The target was a PTS EIIB type-2 domain-containing protein from Lacticaseibacillus.

Target sequence: MQILTVCGAGVGTSLMEKMFAEQILSAAGINATVDNADITSATPDDYDIVLTTSTFADMLPASSATIIVQDNIMDRNALQTKLLAAVATVED

Starting nanobody, numbered sequentially along the chain: QVQLQESGGGLVQPGGSLRLSCAASGRTSSALVNSWFRQAPGKEREFVATASRSESRAFYADSVQGRFTVSRDNAKNTVYLQMNSLKPEDTAVYYCAIVNPPEKGNLEIYWGQGTQVTVSS

Modelled complex:
Amino acid sequence: MQILTVCGAGVGTSLMEKMFAEQILSAAGINATVDNADITSATPDDYDIVLTTSTFADMLPASSATIIVQDNIMDRNALQTKLLAAVATVED
Amino acid sequence: QVQLQESGGGLVQPGGSLRLSCAASGRTSSALVNSWFRQAPGKEREFVATASRSESRAFYADSVQGRFTVSRDNAKNTVYLQMNSLKPEDTAVYYCAIVNPPEKGNLEIYWGQGTQVTVSS
């Protein structure tokens, strides 16, 4: 399972999303690789799931990846809800 | 749009069992994935269980592993959470969520209204 976090400004935002995603997946016992990138280098076709914000979701190239839009990166409960549902969609 | 209705909650003694139902209706091509979450008073919503639409894969939180089982009846568009060996710590509002991804693009998640489960003597 390959997951990409995408931001458009600074390393900290997508790195924080990556850290939160890794914690959530580990707590659920899910094996996945989480990478981070900025919007200019994002390659969503290489991934099963892409986590980003509403601003950058519209800028992503078309892909088969499942897109999670999370505008408040600090809302870990919302991220957990969306991420675990997306993993189940991909695993099917 | 999809509408979800949870049912089957209630008051039960420790060690007891309950079976929650989550029925999907409205505009749906199919319920692809069903998840259960719960939220106790004063706590954040937490993951409980997820089952794939094929039912070949299921994921459970450590706190419920071995006690809770997800199942589904595709003919009724209904998913179930069988809860056994209930503990007071399981007291929460239980939410059903269904993922219905659009053709390419963003994930759509539909949430139910919640059903109260209370485990107390």

All structures and effects on binding described here were computed, and none has been tested by experiment.

## Variant 1: position 54

S54N left predicted binding essentially unchanged, and the starting design remained the incumbent. The binder's Ser54, in CDR2, had hydrogen-bonded through its backbone and side chain to Asp92, the last residue of the target sequence. Asparagine can also donate hydrogen bonds, but the variant could not be placed with confidence, so whether it did so was unknown.

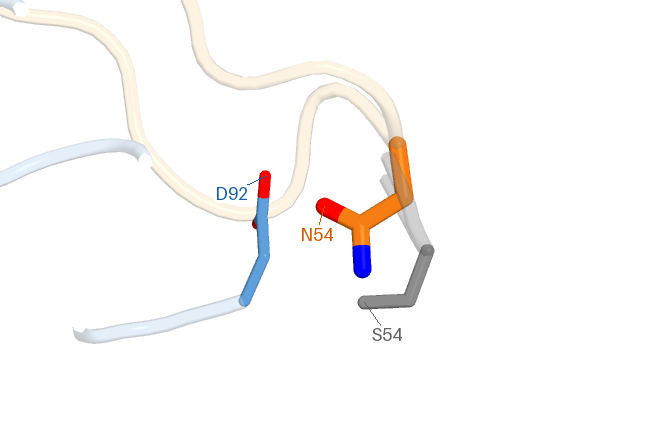
S54N beside target Asp92, with the old side chain gray, the new one orange and the target's residues blue. Here and below, any dashes link polar atoms that lie close in one sampled model; the text goes by what most predictions agree on, which may be fewer bonds.

## Variant 2: positions 104, 107 and 109

K104H/L107E/I109F gave a poorer predicted binder. In the binder's CDR3, Lys104 had made no consistent contact, Leu107 had rested on target Thr66 and Ala86 while pairing backbones with Ile67, and Ile109 had lain against target Lys82. No reliable pose emerged, and the effects of the new charge and the new rings could not be separated.

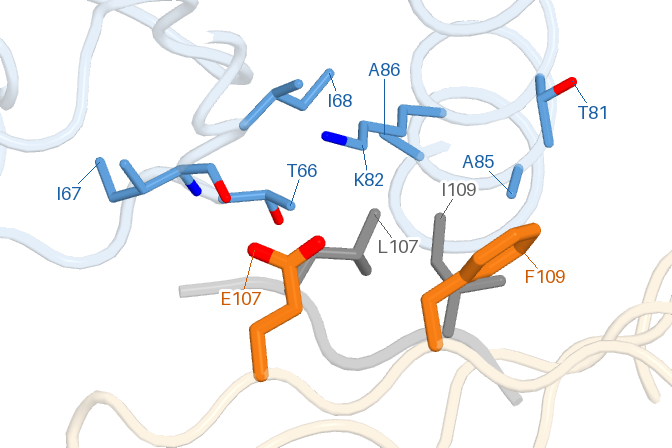
L107E and I109F laid onto the earlier design's pose, near target Thr66, Ile67, Lys82 and Ala86.

## Variant 3: position 54

With S54H, predicted affinity decreased. The binder lost the serine hydroxyl that had bonded to target Asp92, and its placement became uncertain. Since asparagine had been tolerated, the bulkier, more rigid histidine ring may have been harder to fit beside the carboxylate.

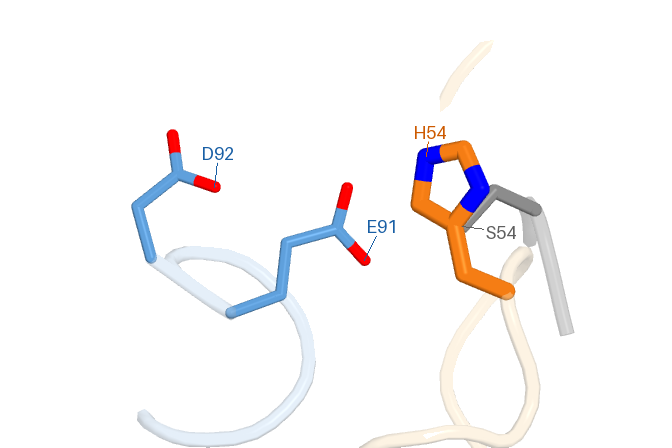
S54H with target Glu91 and Asp92.

## Variant 4: position 57

R57V improved predicted binding and became the incumbent. Arg57, in the binder's CDR2, had formed a salt bridge with target Glu91, whereas valine nestled against Ala88, Glu91 and Asp92. Exposed salt bridges often contribute little, and a compact nonpolar group probably fitted the end of this helix more closely.

Elsewhere, binder Ser56 gained a hydrogen bond to target Asp92, Phe59 reached target Val87, and Phe37 reached target Asn77. Binder Val33 left target Ala88, and Arg53 gave up its packing and salt bridge with target Asp92.

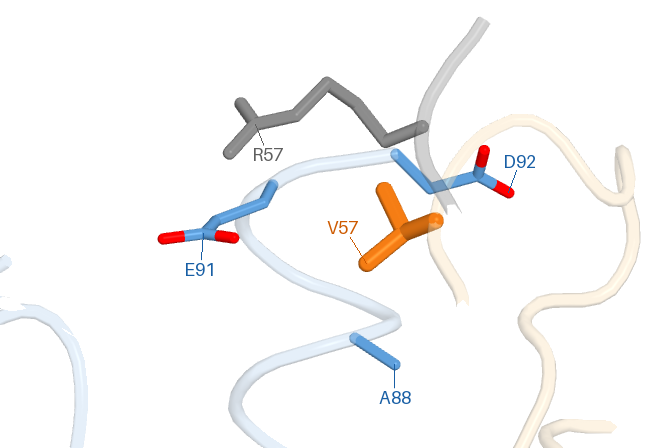
R57V against target Ala88, Glu91 and Asp92.

## Variant 5: position 50

T50Q was predicted to be harmful. Threonine and glutamine at this CDR2 position both touched target Leu84, but with glutamine, binder Ser52 lost contact with target Ala88 and binder Val57 with target Asp92. The longer polar side chain may have nudged the loop away from the helix.

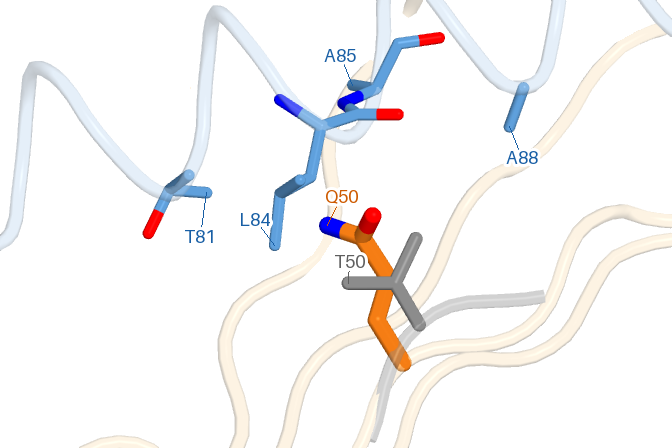
T50Q with target Thr81, Leu84, Ala85 and Ala88.

## Variant 6: position 109

I109L was predicted to be harmless but brought no gain, so the incumbent kept isoleucine. In CDR3, Ile109 had covered target Ala78, Thr81 and Lys82, while leucine touched only Ala78 and Thr81. Either aliphatic shape apparently suited this patch.

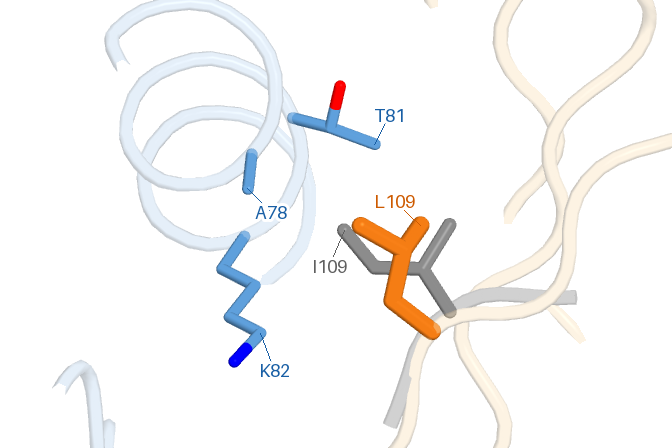
I109L beside target Ala78, Thr81 and Lys82.

## Variant 7: position 52

S52I sharply reduced predicted binding. The binder's Ser52, in CDR2, had sat against target Ala88 and Asp92 and hydrogen-bonded to the latter. The variant had no dependable pose, but isoleucine lacks a hydroxyl and plausibly needed more room than the site offered.

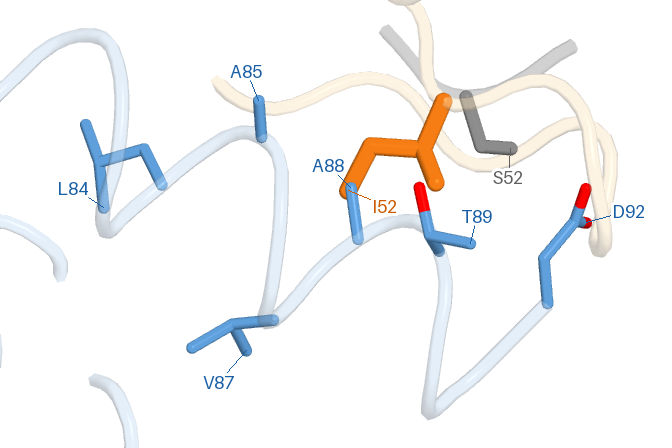
S52I laid onto the earlier design's pose, near target Ala88, Thr89 and Asp92.

## Variant 8: position 52

The modelled interface deteriorated severely with S52W, and the binder's position was again unresolved. A large indole ring had replaced the serine tucked against target Ala88 and Asp92. Together with the isoleucine result, this suggested a tight space suited to a small hydrogen-bond donor.

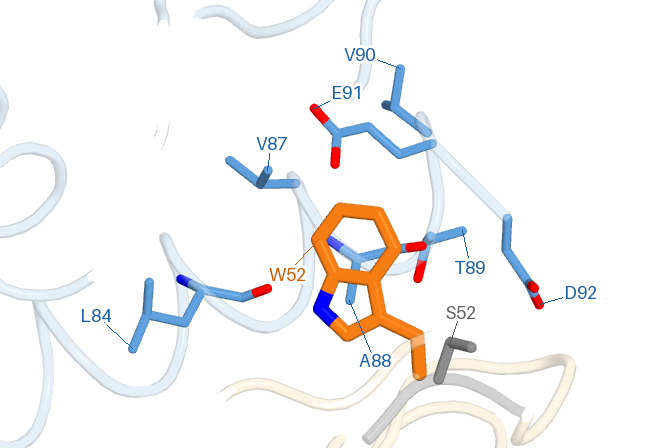
S52W laid onto the earlier design's pose, near target Val87, Ala88, Glu91 and Asp92.

## Variant 9: position 33

V33Y made a poorer predicted binder. In the incumbent, Val33 of CDR1 had leaned on target Ala85, whereas tyrosine found no lasting contact. A short nonpolar side chain could meet the alanine's methyl group directly, and the long aromatic one probably could not settle there.

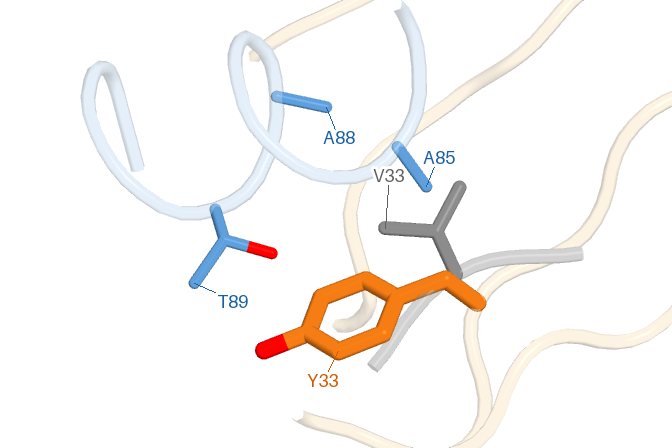
V33Y with target Ala85, Ala88 and Thr89.

## Variant 10: positions 52, 53 and 105

Predicted affinity decreased steeply with S52M/R53A/G105L, which yielded no trustworthy pose. Binder Arg53 had only grazed target Asp92, and Gly105 in CDR3 had only grazed target Ile67. Methionine removed the small hydroxyl side chain at 52, making it a likely contributor, although replacing a flexible glycine could also have strained CDR3.

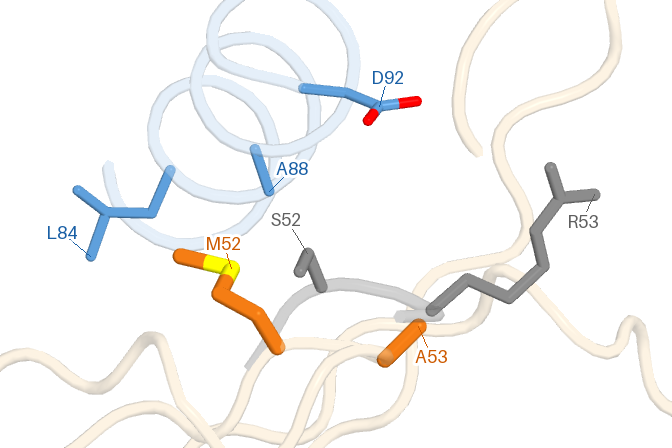
S52M and R53A near target Leu84, Ala88 and Asp92.

## Variant 11: positions 32, 52 and 99

L32R/S52D/V99T was predicted to be very harmful, and its binding mode was uncertain. Leu32 in the binder's CDR1 had lacked a stable contact, and Val99 in CDR3 had touched target Ala85. Aspartate at 52 would put a negative charge where serine had bonded to target Asp92. Repulsion was therefore plausible, though that change was not tested alone.

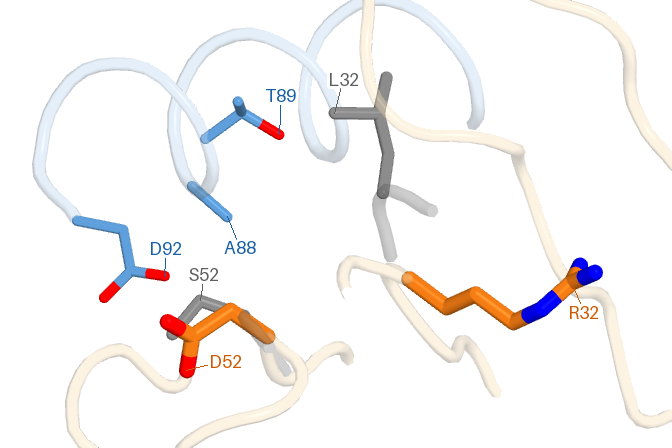
S52D and L32R near target Ala88, Thr89 and Asp92.

## Variant 12: positions 52, 54 and 99

S52V/S54K/V99S was a much poorer predicted binder. It removed both Ser52 and Ser54, which had hydrogen-bonded to target Asp92, and put a polar group where Val99 had met target Ala85. Lysine might have paired with the acidic end of the target, but no convincing pose was found, and no single change could be blamed.

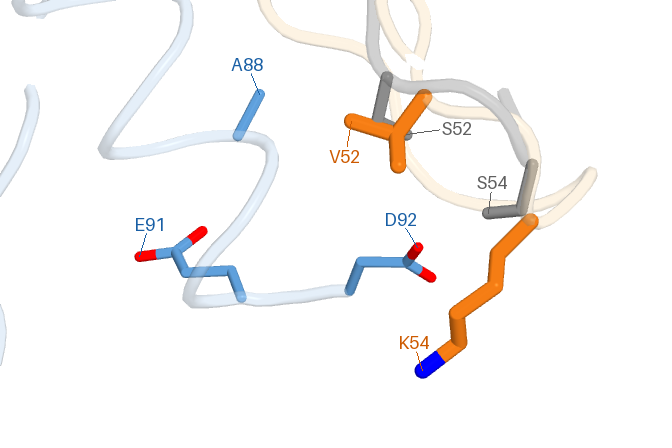
S52V and S54K near target Ala88, Glu91 and Asp92.

## Variant 13: positions 35, 56 and 59

With S35D/S56N/F59D, the modelled interface deteriorated greatly and the pose became unreliable. Binder Ser35, in CDR1, had brushed target Thr81, and Ser56 had bonded to target Asp92. Phe59, in CDR2, had covered a hydrophobic patch of target Ile30, Leu84, Val87 and Ala88. Exchanging that ring for a carboxylate was probably costly, although the other changes may have contributed.

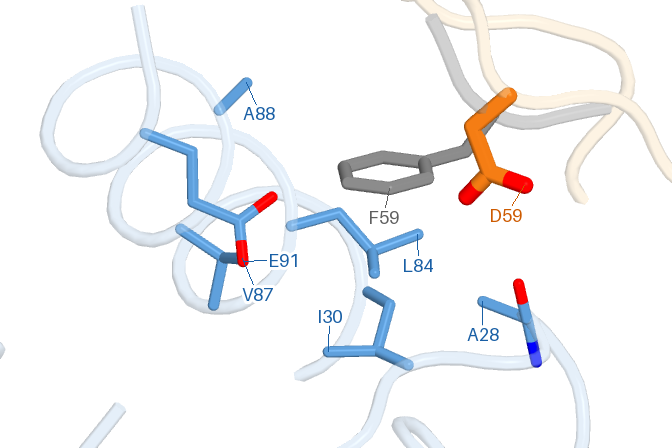
F59D laid onto the earlier design's pose, near target Ile30, Leu84, Val87 and Ala88.

## Variant 14: positions 32, 52 and 53

L32R/S52K/R53L reduced predicted binding. Binder Lys52 traded serine's contacts for a salt bridge with target Asp92 and a hydrogen bond to the backbone of Val90. Leu53 skimmed target Ala88 and Thr89, while position 32 still had no regular partner.

The whole binder shifted. Its Gly105 and Asn106 engaged target Ile67, but Val33, Phe37 and Thr50 lost their respective contacts with target Ala85, Asn77 and Leu84. Binder Glu44 also came close to the like-charged target Asp75. The new salt bridge seemed to come at the expense of the fit along the helix.

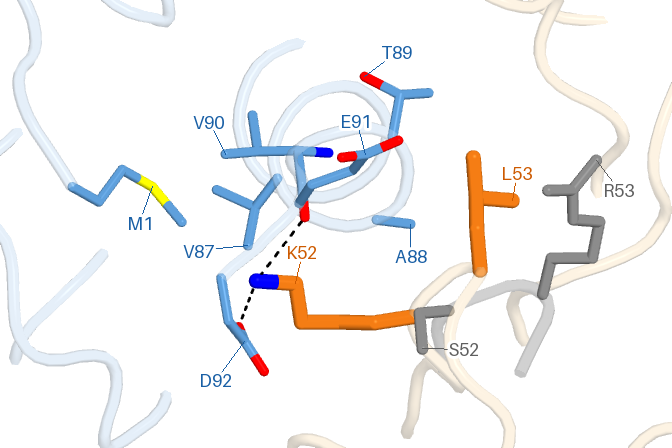
S52K and R53L, with the old binder laid onto the new pose, near target Ala88, Thr89, Val90 and Asp92.

## Variant 15: positions 29, 32 and 53

S29D/L32Y/R53A increased predicted affinity, and all three changes joined R57V in the new incumbent. The binder's CDR1 positions 29 and 32 had no persistent target contact before or after, and Ala53, like the arginine, scarcely reached target Asp92. The new packing arose in CDR3, where Pro102 met target Thr66 and Thr89. The changed residues' own contacts did not explain the gain, which may have come indirectly through loop shape.

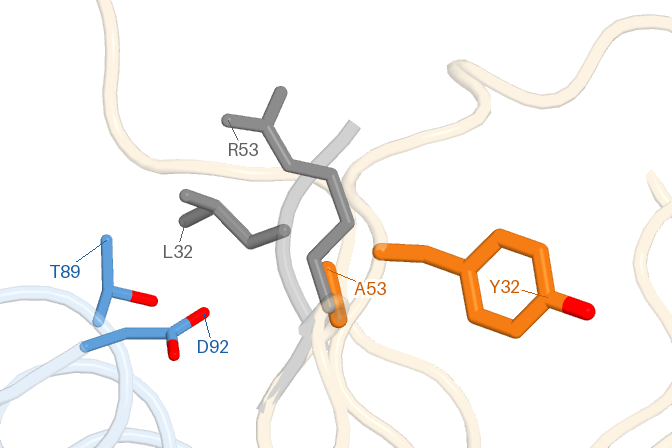
R53A and L32Y with target Thr89 and Asp92.

## Variant 16: positions 33, 54 and 107

Predicted binding was greatly reduced by V33I/S54L/L107T. Binder Ile33 kept valine's contact with target Ala85, and Thr107 stayed on target Lys82, where Leu107 lay in this incumbent. Binder Pro102 even added target Ala86. Leu54, however, merely pressed against target Asp92, without serine's hydrogen bonds. A nonpolar group beside that charge was the most evident liability, though it was not isolated.

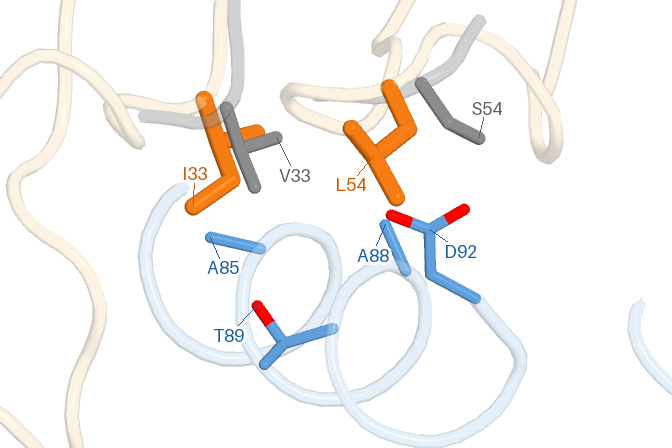
V33I and S54L near target Ala85, Ala88, Thr89 and Asp92.

## Variant 17: positions 33, 56 and 59

V33Y/S56Y/F59W caused a large decrease in predicted affinity and left the pose in doubt. Larger aromatic groups replaced binder Val33 on target Ala85, Ser56 on target Asp92, and Phe59 on target Ile30, Val87 and Ala88. Tyr33 had already been unfavorable alone, and further bulk may have compounded the problem.

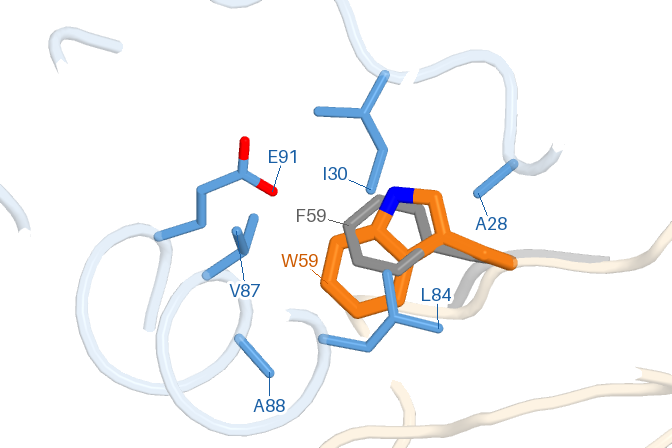
F59W near target Ile30, Leu84, Val87 and Ala88.

## Variant 18: positions 56, 99 and 107

The modelled interface improved with S56R/V99T/L107E, which became the incumbent. Binder Arg56 replaced serine's hydrogen bond to target Asp92 with a salt bridge. Thr99 only lightly touched target Thr81 and Ala85, where valine had packed on Ala85. Glu107, like leucine, lay against target Lys82, offering a complementary charge but showing no salt bridge.

Binder Pro102 moved from target Thr66 and Thr89 to Ala85 and Ala86, and binder Glu103 paired backbones with target Ile67. Ser54 lost its backbone hydrogen bond to target Asp92. The salt bridge and the resettled CDR3 could both have helped. V99T and L107E had each appeared in poorer predicted binders, so those earlier combinations had been weak guides to their individual effects.

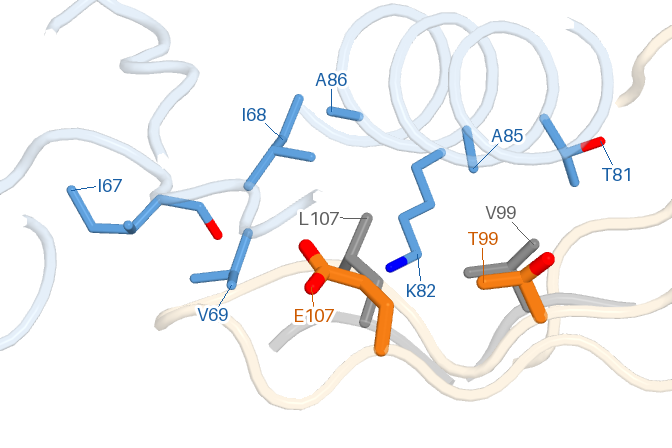
L107E and V99T near target Ile67, Thr81, Lys82 and Ala85.

## What the predictions favored

The best design overall carried S29D/L32Y/R53A/S56R/R57V/V99T/L107E. It was a far better predicted binder than the start, with moderate confidence in its modelled interface.

Final sequence: QVQLQESGGGLVQPGGSLRLSCAASGRTDSAYVNSWFRQAPGKEREFVATASASERVAFYADSVQGRFTVSRDNAKNTVYLQMNSLKPEDTAVYYCAITNPPEKGNEEIYWGQGTQVTVSS

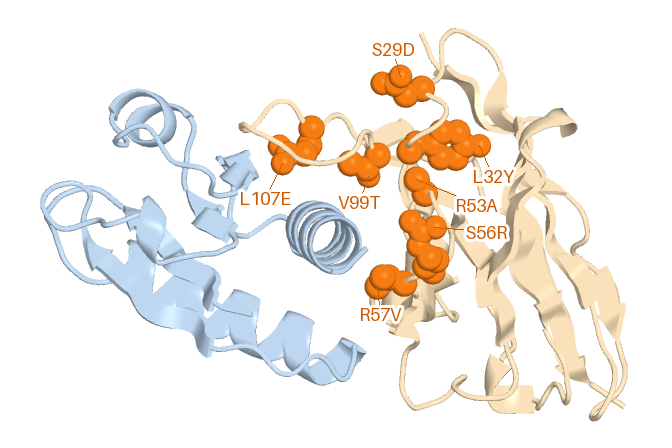
The whole final complex, with the target pale blue, the binder pale orange and the side chains that differ from the start as orange spheres.

The predictions favored mostly nonpolar cover along the target helix running from Asn77 to Glu91. In the binder's framework, Arg45 and Trp111 met target Asn77, Phe37 met Gln80 and Thr81, and Phe47 met Ala28, Gln80 and Leu84. These binder positions were never varied. Compact binder residues suited the rest of the helix: Thr50 on Leu84, Val33 on Ala85, Val57 on Ala88, and isoleucine or leucine at 109 near Ala78 and Thr81. Binder Phe59 supplied a ring for the hydrophobic patch around target Ile30 and Val87.

At target Asp92, the models preferred polar partners. Binder Ser52 was the most clearly supported, since every variant replacing it reduced predicted binding. Position 54 accepted serine or asparagine, and Arg56 provided an opposite charge in the best design. On the other side of the helix, CDR3 set Pro102 on target Ala85 and Ala86 and Glu107 on Lys82. Its Glu103 and Gly105 paired backbones with the target strand at Ile67, while its Lys104 bonded to the backbone of target Ser63 and Ala65.

The clearest things to avoid were bulk at binder position 52, tyrosine at 33, glutamine at 50 and histidine at 54. Combined changes also argued, less directly, against an acid at 52 or 59 and leucine at 54. Throughout, the predictions favored a close fit along the helix, with added charge pairs useful only where that fit was preserved.